Substitutions in an antibody Fv against a YgjP-like metallopeptidase domain

The target is a YgjP-like metallopeptidase domain-containing protein from Bacillota: MVCMREYNKERLRKAIELWYREEGVRIIKDRVEHYLKFYPVKPRSIKVKEQKRRWGSCTYYNDLLFNWRCIMAPLKVVDYIVVHEMTHMVHKDHSKNYWNFVSKIIPNYKEQKMWLKENGIIMDI

The starting Fv, with its heavy chain (HC) and light chain (LC) each numbered sequentially, is: VH: EVQLVESGGGLVQPGGSLRLSCAASGYTFSSYVIHWVRQAPGKGLEWVGYNYAPIDYTNYNEKFKGRFTISSDKSKNTAYLQMNSLRAEDTAVYYCSRQQYSGSLAYWGQGTLVTVSS VL: DIQMTQSPSSLSASVGDRVTITCRASQAIYRKLAWYQQKPGKAPKLLIYSASSLQTGVPSRFSGSGSGTDFTLTISSLQPEDFATYYCQEIYTDPWTFGQGTKVEIK

Modelled complex:
């Protein structure tokens, strides 16, 4: 009885996680596609995977990587994460020029940045 | 065929101002970065800055910030370099160039000469 | 700012020679490096982008190599039209910096 209940609970968690991962790939790639028109360079690759304590990254070769857990945030926050990493294709650090670029795409980006600071640690299943 | 034509160069006295234009054709102006690069007589190439028209983003070499202003007008397919408080050391050929997606400067105008002299 | 140092500043070579020009960055720029050719009175012409990629319309005798800080432009068999000044440029971080140039002259 108890073992069967725990087995079914674990299967449910894995099914929910798989659904989030699949939706995360779809949503994040859709948002990247939406923002491509704002960038003078293109990513080499776009990947969505499991990560802890990071929402995304951009390599020196313009490979974009996103944490699927990003979709647990409101869409405006997902967009901010996408733009945050895509802007690293133009500026390698968080300089004044980096944030000036972000602000041209998301003028109110500070709201989404604050949301992540306050809520990011609870985005798990 | 991508074409870039600079204009507005000439003789100007120290302390003066001059506006350079870069007329673009043969591509969607609003999709690409336009750079300004200068070359003093007998010297190498020096990056001035760029404008990215789709989001009206401008980036400058700090050496010129405050004196030079880079802008564009999408309705005229034209980029601009406004130069103020000109000095003798600003004497150079000024080029505009269109960036390609790799970030490199694939297309160049012929250049326009600016001479700053009394 | 990143300093880009080219070597040599000038060289003399004969038609058919293999010519090698080097460019060194003061810090890692990975593959964010371009090579340009400039003839007197003309605008620069892009030869190589992303350190080693040949620009469309550029003859295959031109090649680029390197990553990180040390980069090389090679002309495998120098032709009469290749006598020019060559510049490298980093596009890794602002300000975007050119090397000082290498003049290739006929011997």
């Amino acid at each position: 009885m108890v073992c069967m209940r725990e087995y079914n609970k674990e299967r449910l968690r894995k099914a929910i996680e798989l659904w989030y991962r699949e939706e995360g790939v779809r949503i994040i790639k859709d948002r990247v596609e939406h923002y491509l028109k704002f960038y003078p360079v293109k990513p080499r690759s776009i990947k969505v995977k499991e990560q802890k304590r990071r929402w995304g990254s951009c390599t020196y070769y313009n490979d974009l990587l996103f944490n699927w857990r990003c979709i647990m945030a409101p869409l405006k926050v997902v967009d901010y994460i996408v733009v945050h990493e895509m802007t690293h294709m133009v500026h390698k650090d968080h300089s004044k020029n980096y944030w000036n670029f972000v602000s041209k795409i998301i003028p109110n980006y500070k709201e989404q940045k604050m949301w992540l600071k306050e809520n990011g640690i609870i985005m798990d299943i | 065929e991508v074409q870039l034509v600079e204009s507005g160069g000439g003789l100007v006295q120290p302390g003066g101002s001059l506006r350079l234009s870069c007329a673009a054709s043969g591509y969607t102006f609003s999709s690409y970065v336009i750079h300004w690069v200068r070359q003093a007589p007998g010297k190498g190439l020096e990056w001035v800055g760029y404008n990215y028209a789709p989001i009206d983003y401008t980036n400058y070499n700090e050496k010129f910030k405050g004196r030079f202003t880079i802008s564009s007008d999408k309705s005229k397919n034209t980029a601009y370099l406004q130069m103020n408080s000109l000095r003798a050391e600003d004497t150079a050929v000024y080029y505009c160039s269109r960036q390609q997606y790799s970030g490199s400067l694939a297309y160049w105008g012929q250049g326009t000469l600016v001479t700053v002299s009394s | 700012d990143i300093q880009m140092t080219q070597s040599p500043s000038s060289l003399s070579a004969s038609v058919g020679d293999r010519v090698t020009i080097t460019c060194r960055a003061s810090q890692a720029i990975y593959r964010k490096l371009a090579w340009y050719q400039q003839k007197p009175g003309k605008a620069p012409k892009l030869l190589i982008y992303s350190a080693s990629s040949l620009q469309t319309g550029v003859p295959s005798r031109f090649s680029g190599s390197g990553s990180g800080t040390d980069f090389t432009l090679t002309i495998s068999s120098l032709q009469p039209e290749d006598f020019a000044t060559y510049y490298c440029q980093e596009i890794y971080t602002d300000p975007w910096t050119f090397g000082q140039g290498t003049k290739v002259e006929i011997k």

All structures and outcomes described here are computed predictions that have not been verified by measurement.

The first variant is HC p.Tyr101Ile, in CDR-H3, where the tyrosine lies against target loop residues Pro40, Val41 and Lys42. Affinity is expected to stay about the same. Isoleucine only grazes Pro40 and Val41, which suggests that the ring's packing contributes little here. The starting design remains the reference, the best design so far.

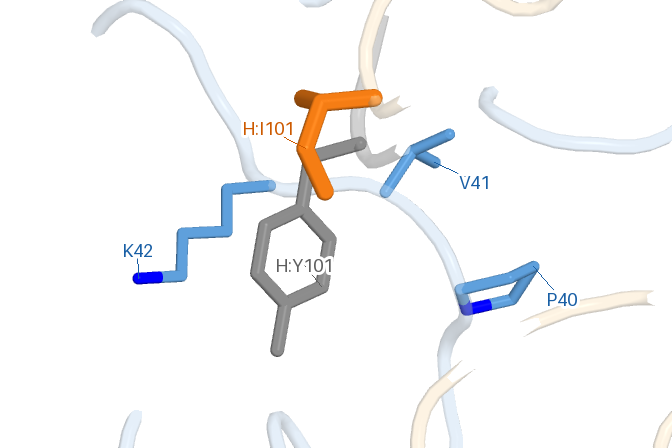
HC p.Tyr101Ile beside target Pro40, Val41 and Lys42, with the old side chain gray, the new one orange and the target's residues blue. These views use one predicted model apiece and draw its polar contacts as dashes; the text counts only contacts that most of the models share.

HC p.Tyr52Lys replaces a CDR-H2 ring that contacts target Phe38, Tyr39, Pro40 and Phe101 and hydrogen bonds to the Tyr39 backbone. This is expected to reduce affinity greatly, and the reference stands. The variant cannot be placed reliably on the target, probably because a flexible, charged chain is a poor partner for these nonpolar surfaces.

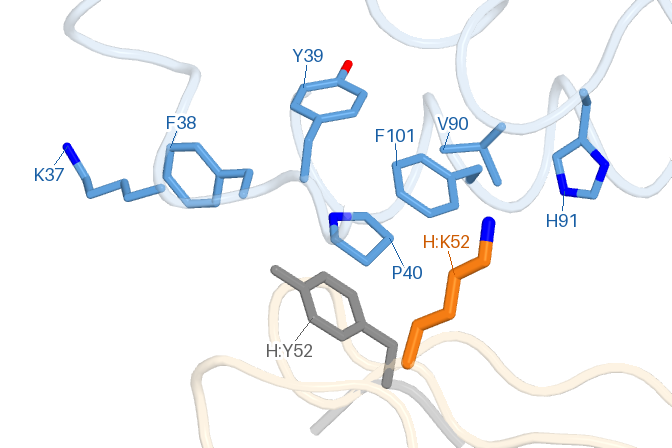
HC p.Tyr52Lys, laid onto the reference pose, near target Phe38, Tyr39, Pro40 and Phe101.

In CDR-H3, HC p.Gln100Glu puts a charge on a residue that just brushes target Pro40. No real change in affinity is expected, so it is not kept. Glutamate makes no stable contact, consistent with a peripheral position. Elsewhere, HC Tyr57 gains packing and LC Asp94 a hydrogen bond with target His91, while LC Arg31 leaves target Tyr61.

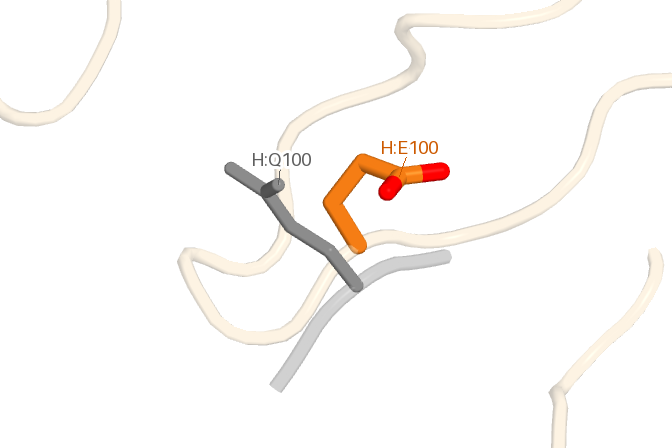
HC p.Gln100Glu, with no target residue near enough to be drawn.

HC p.Tyr52Arg returns to the ring that sits against target Phe38, Tyr39, Pro40 and Phe101. The substitution is expected to reduce affinity sharply and is discarded. Again no dependable pose emerges. Although arginine has a flat end that can stack on rings, it presumably shares lysine's problem of bringing charge into a hydrophobic patch.

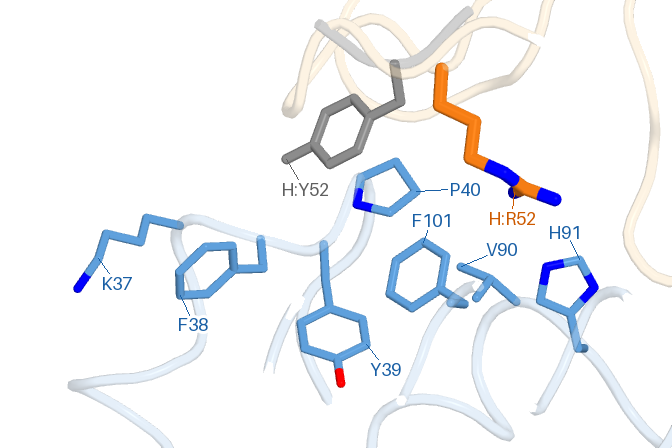
HC p.Tyr52Arg among target Phe38, Tyr39, Pro40 and Phe101.

Further along CDR-H2 comes HC p.Tyr57Arg. This tyrosine hydrogen bonds to target His91 and the Asn97 backbone while resting on Asn100 and Phe101 in a target helix. A large reduction in affinity is expected, leaving the reference as it is. The binding geometry becomes uncertain, so I can only infer that arginine fails to reproduce tyrosine's combination of a rigid ring and a well-placed polar tip.

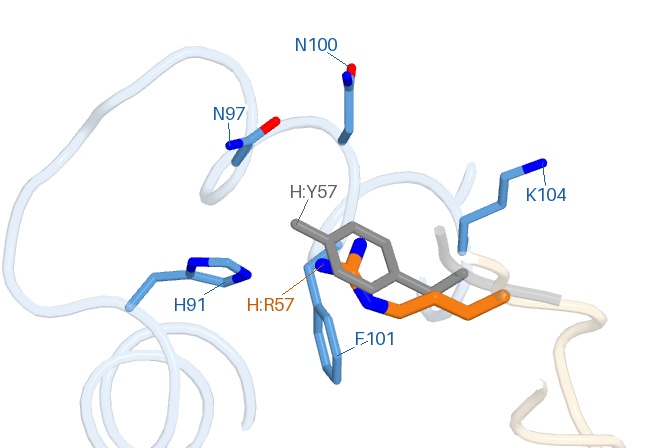
HC p.Tyr57Arg with target His91, Asn97, Asn100, Phe101 and Lys104.

HC p.Val33Ala + HC p.Ser102Asn changes a CDR-H1 valine that packs against target Pro40 and a CDR-H3 serine with no persistent contact. Together they are expected to enhance affinity, and this variant becomes the reference. Alanine hardly reaches Pro40 and asparagine makes no lasting contact, but new hydrogen bonds run from HC Tyr52 to the target Lys37 backbone and from HC Gln99 to the Pro40 backbone. A smaller residue at HC 33 may let the target loop settle closer, though the two substitutions' contributions cannot be separated.

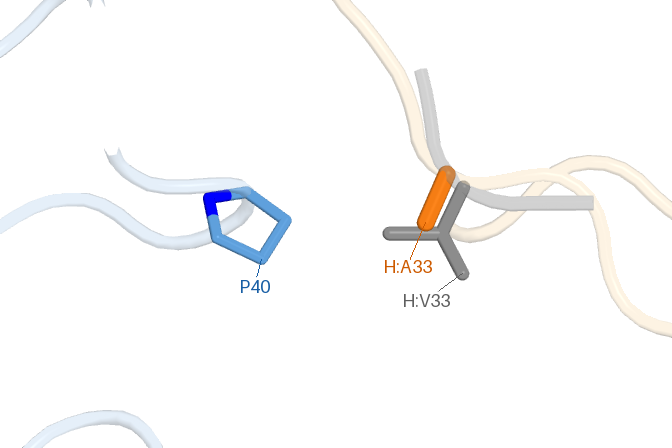
HC p.Val33Ala next to target Pro40.

HC p.Tyr52Phe removes the hydroxyl from a residue that now hydrogen bonds to the backbone of target Lys37 and Tyr39 and packs against Phe38, Tyr39 and Pro40. The change is expected to enhance affinity and is carried forward. Phenylalanine keeps all that packing without the hydrogen bonds. The ring seems to be what counts, and the hydroxyl's bonds may not repay the cost of stripping away its water.

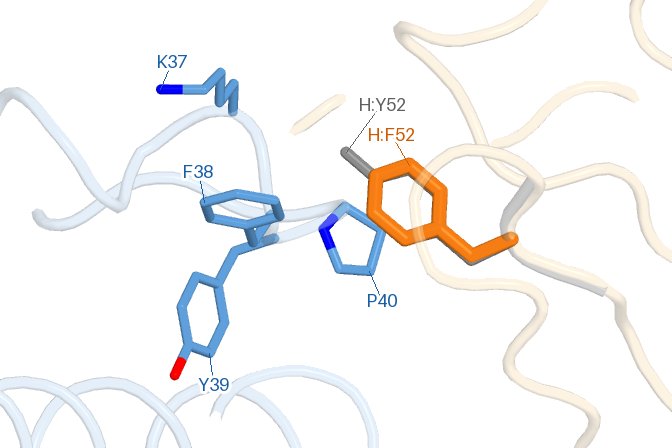
HC p.Tyr52Phe against target Lys37, Phe38, Tyr39 and Pro40.

The next variant, HC p.Asp56Lys + LC p.Tyr30Leu, alters a CDR-H2 aspartate in glancing contact with target Lys104 and a CDR-L1 tyrosine lying on target Tyr60. The pair is expected to reduce affinity substantially, and neither is retained. The new lysine still skims Lys104 and leucine still meets Tyr60, but LC Tyr92 loses its hold on that ring. Repulsion between the lysines, weaker aromatic packing, or both could be responsible.

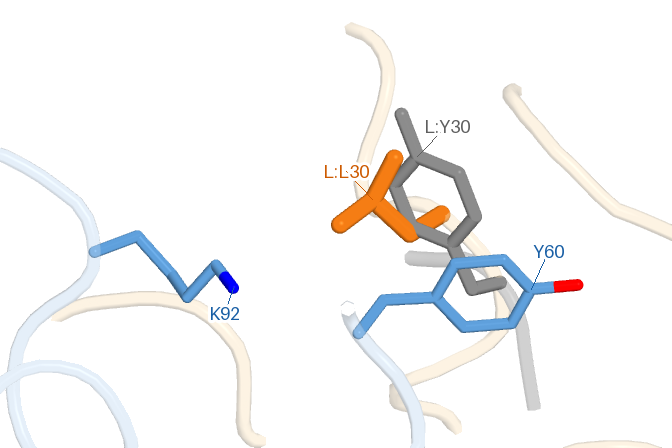
LC p.Tyr30Leu near target Tyr60 and Lys92.

HC p.Ala33Ser + HC p.Ile55Ser places hydroxyls at two nonpolar positions. The alanine lightly touches target Pro40, while the CDR-H2 isoleucine nestles against target Phe38, Phe101, Lys104 and Ile105. Affinity is expected to fall steeply, so the reference holds. The model finds no convincing arrangement for the complex. Losing the isoleucine's broad hydrophobic contact is a plausible cause, but neither substitution is tried alone.

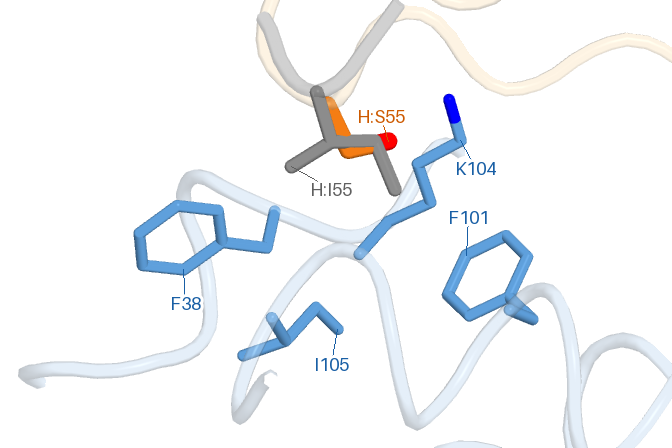
HC p.Ile55Ser facing target Phe38, Phe101, Lys104 and Ile105.

With HC p.Pro54Val, the residue replaced is a CDR-H2 proline that only just reaches target Lys37. This variant is expected to enhance affinity and takes over as the reference. Valine packs against target Phe38. In addition, the HC Asp56 backbone hydrogen bonds to target Lys104, HC Tyr57 packs against that lysine, and HC Tyr101 forms a main-chain hydrogen bond with the backbone of target Lys42. Valine probably extends the hydrophobic contact, and freeing the backbone from proline's ring may help the loop seat itself.

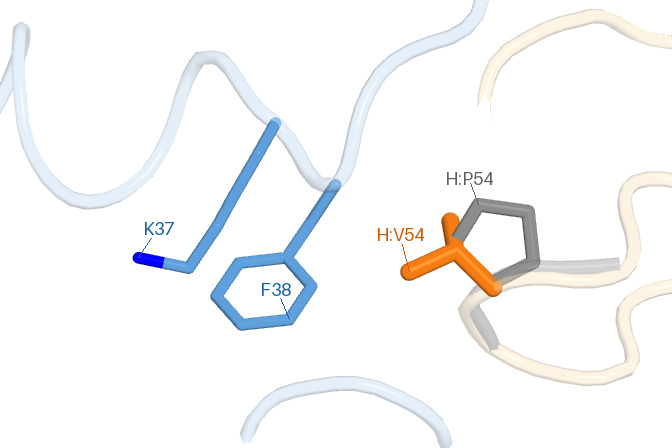
HC p.Pro54Val beside target Lys37 and Phe38.

LC p.Arg31Glu reverses the charge of a CDR-L1 residue that leans on target Tyr61. The expected affinity is essentially unchanged, as is the reference. Glutamate leans on the same ring, and LC Lys32 picks up a hydrogen bond to the target Tyr60 backbone. This contact apparently cares little about the sign of the charge.

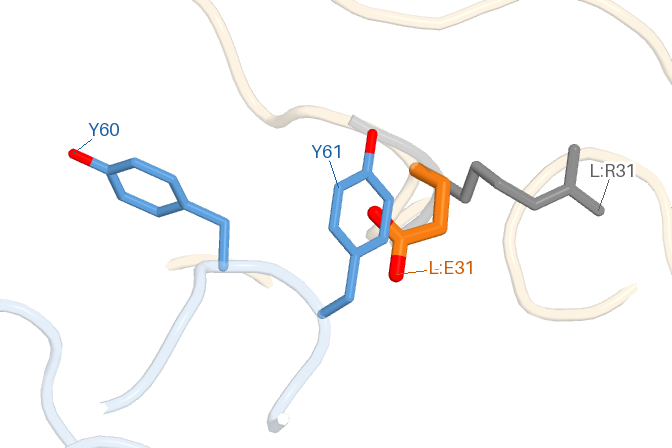
LC p.Arg31Glu with target Tyr60 and Tyr61.

In CDR-L3, LC p.Ile91Tyr enlarges a residue that has no consistent contact with the target. It is expected to neither enhance nor reduce affinity appreciably, and is left behind. Tyrosine does not engage the target either, which likely explains the indifference. The hydrogen bond from LC Lys32 to the target Tyr60 backbone appears again, without evident benefit.

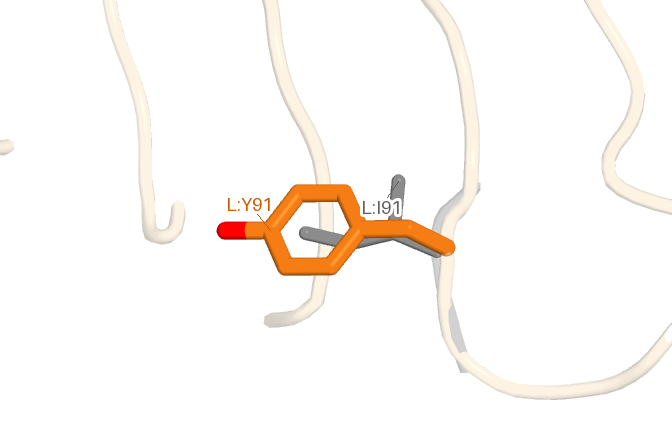
LC p.Ile91Tyr, with no target residue within drawing range.

HC p.Tyr57Phe + LC p.Asp94Leu removes two polar groups. The tyrosine hydrogen bonds to target His91 and the Asn97 backbone and packs against Asn100, Phe101 and Lys104, while the CDR-L3 aspartate hydrogen bonds to Asn97. The combination is expected to reduce affinity and is set aside. Phenylalanine keeps only Asn100 and Phe101, and leucine merely brushes His91. HC Asn59 gains a hydrogen bond to target Asn97, but that seems too little to replace those lost.

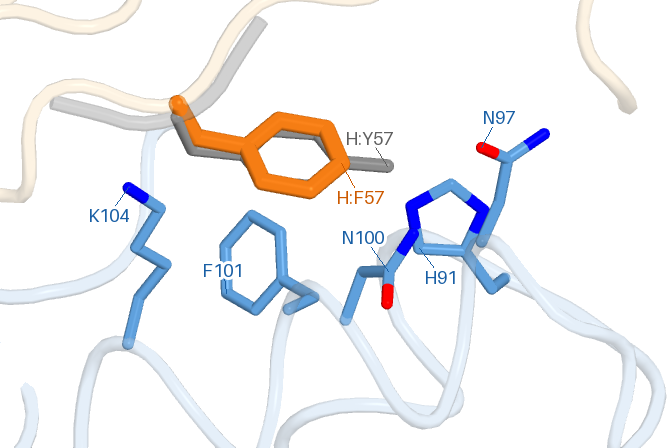
HC p.Tyr57Phe near target His91, Asn97, Asn100, Phe101 and Lys104.

HC p.Tyr57Phe alone tests the hydroxyl that links this residue to target His91 and the Asn97 backbone. Here the expected reduction in affinity is large, and the reference keeps its tyrosine. The ring packs against target His91, Asn100 and Phe101, but the hydrogen bonds and the Lys104 contact are gone. Unlike the hydroxyl at HC 52, this one appears essential to the fit. Why the double substitution fares less badly is unclear, though its extra bond from HC Asn59 might contribute.

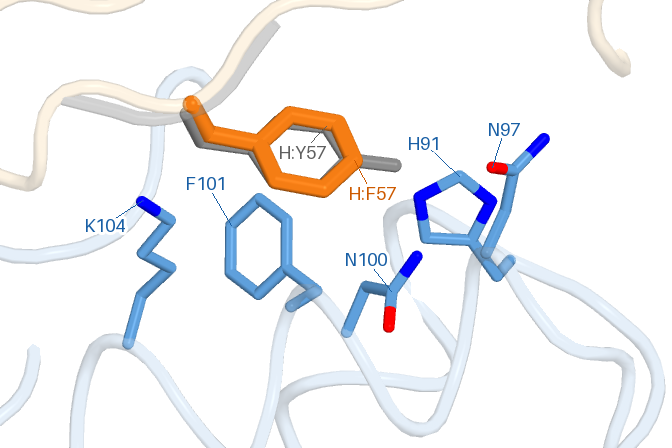
HC p.Tyr57Phe on its own, with target His91, Asn97, Asn100, Phe101 and Lys104.

HC p.Phe52Ile swaps the ring lying on target Phe38, Tyr39 and Pro40 for a branched aliphatic chain. It is expected to reduce affinity, so phenylalanine stays. Isoleucine contacts target Pro40 and Phe101 but gives up Phe38 and Tyr39. Hydrophobicity alone seems insufficient, and the site probably needs the reach and flat face of an aromatic ring.

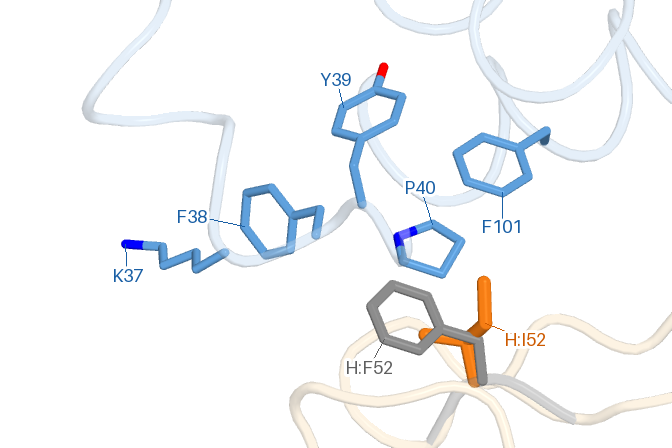
HC p.Phe52Ile among target Phe38, Tyr39, Pro40 and Phe101.

HC p.Ala33Phe adds bulk where alanine makes only slight contact with target Pro40. The variant is expected to reduce affinity severely and is not adopted. The new ring does pack against Pro40, HC Phe52 reaches target Phe101, and LC Arg31 and LC Lys32 gain contacts with target Tyr60. However, HC Gln99 loses its hydrogen bond to the Pro40 backbone, and HC Tyr101 loses both its packing and its main-chain bond with target Lys42. The ring likely wedges this target loop away from CDR-H3.

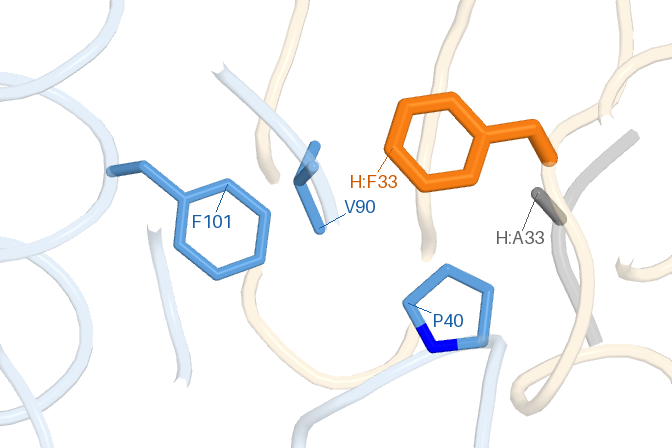
HC p.Ala33Phe with target Pro40, Val90 and Phe101.

The best design overall is therefore HC p.Val33Ala + HC p.Tyr52Phe + HC p.Pro54Val + HC p.Ser102Asn, with the light chain unchanged. Its interface is modelled with confidence, and the four substitutions together are expected to enhance affinity greatly over the start. Its sequence is: VH: EVQLVESGGGLVQPGGSLRLSCAASGYTFSSYAIHWVRQAPGKGLEWVGYNFAVIDYTNYNEKFKGRFTISSDKSKNTAYLQMNSLRAEDTAVYYCSRQQYNGSLAYWGQGTLVTVSS VL: DIQMTQSPSSLSASVGDRVTITCRASQAIYRKLAWYQQKPGKAPKLLIYSASSLQTGVPSRFSGSGSGTDFTLTISSLQPEDFATYYCQEIYTDPWTFGQGTKVEIK

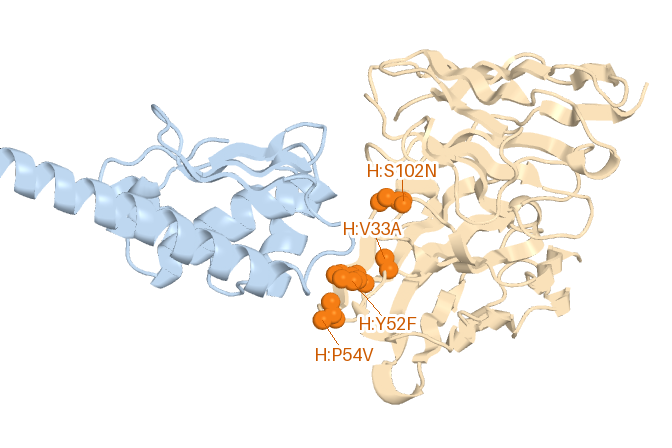
The whole final complex, with the target pale blue, the binder pale orange and the side chains that differ from the start as orange spheres.

The predictions favor a binder that covers the target's hydrophobic patch of Phe38, Tyr39, Pro40, Phe101 and Ile105 with CDR-H2. That means an aromatic ring at HC 52, preferably phenylalanine, valine at HC 54, and probably a nonpolar side chain such as isoleucine at HC 55. At the polar edge formed by target His91 and Asn97, they favor tyrosine at HC 57, hydroxyl included. A small residue at HC 33 appears to leave room for CDR-H3 to hydrogen bond to the backbone of target Pro40 and Lys42. The light chain adds aromatic packing on target Tyr60 through LC Tyr30 and LC Tyr92, though its importance is not isolated.

The single substitutions at HC 100, HC 101, LC 31 and LC 91 make little predicted difference. What the predictions argue against is positive charge at HC 52 or HC 57, an aliphatic replacement for the ring at HC 52, loss of the HC 57 hydroxyl, and bulk at HC 33.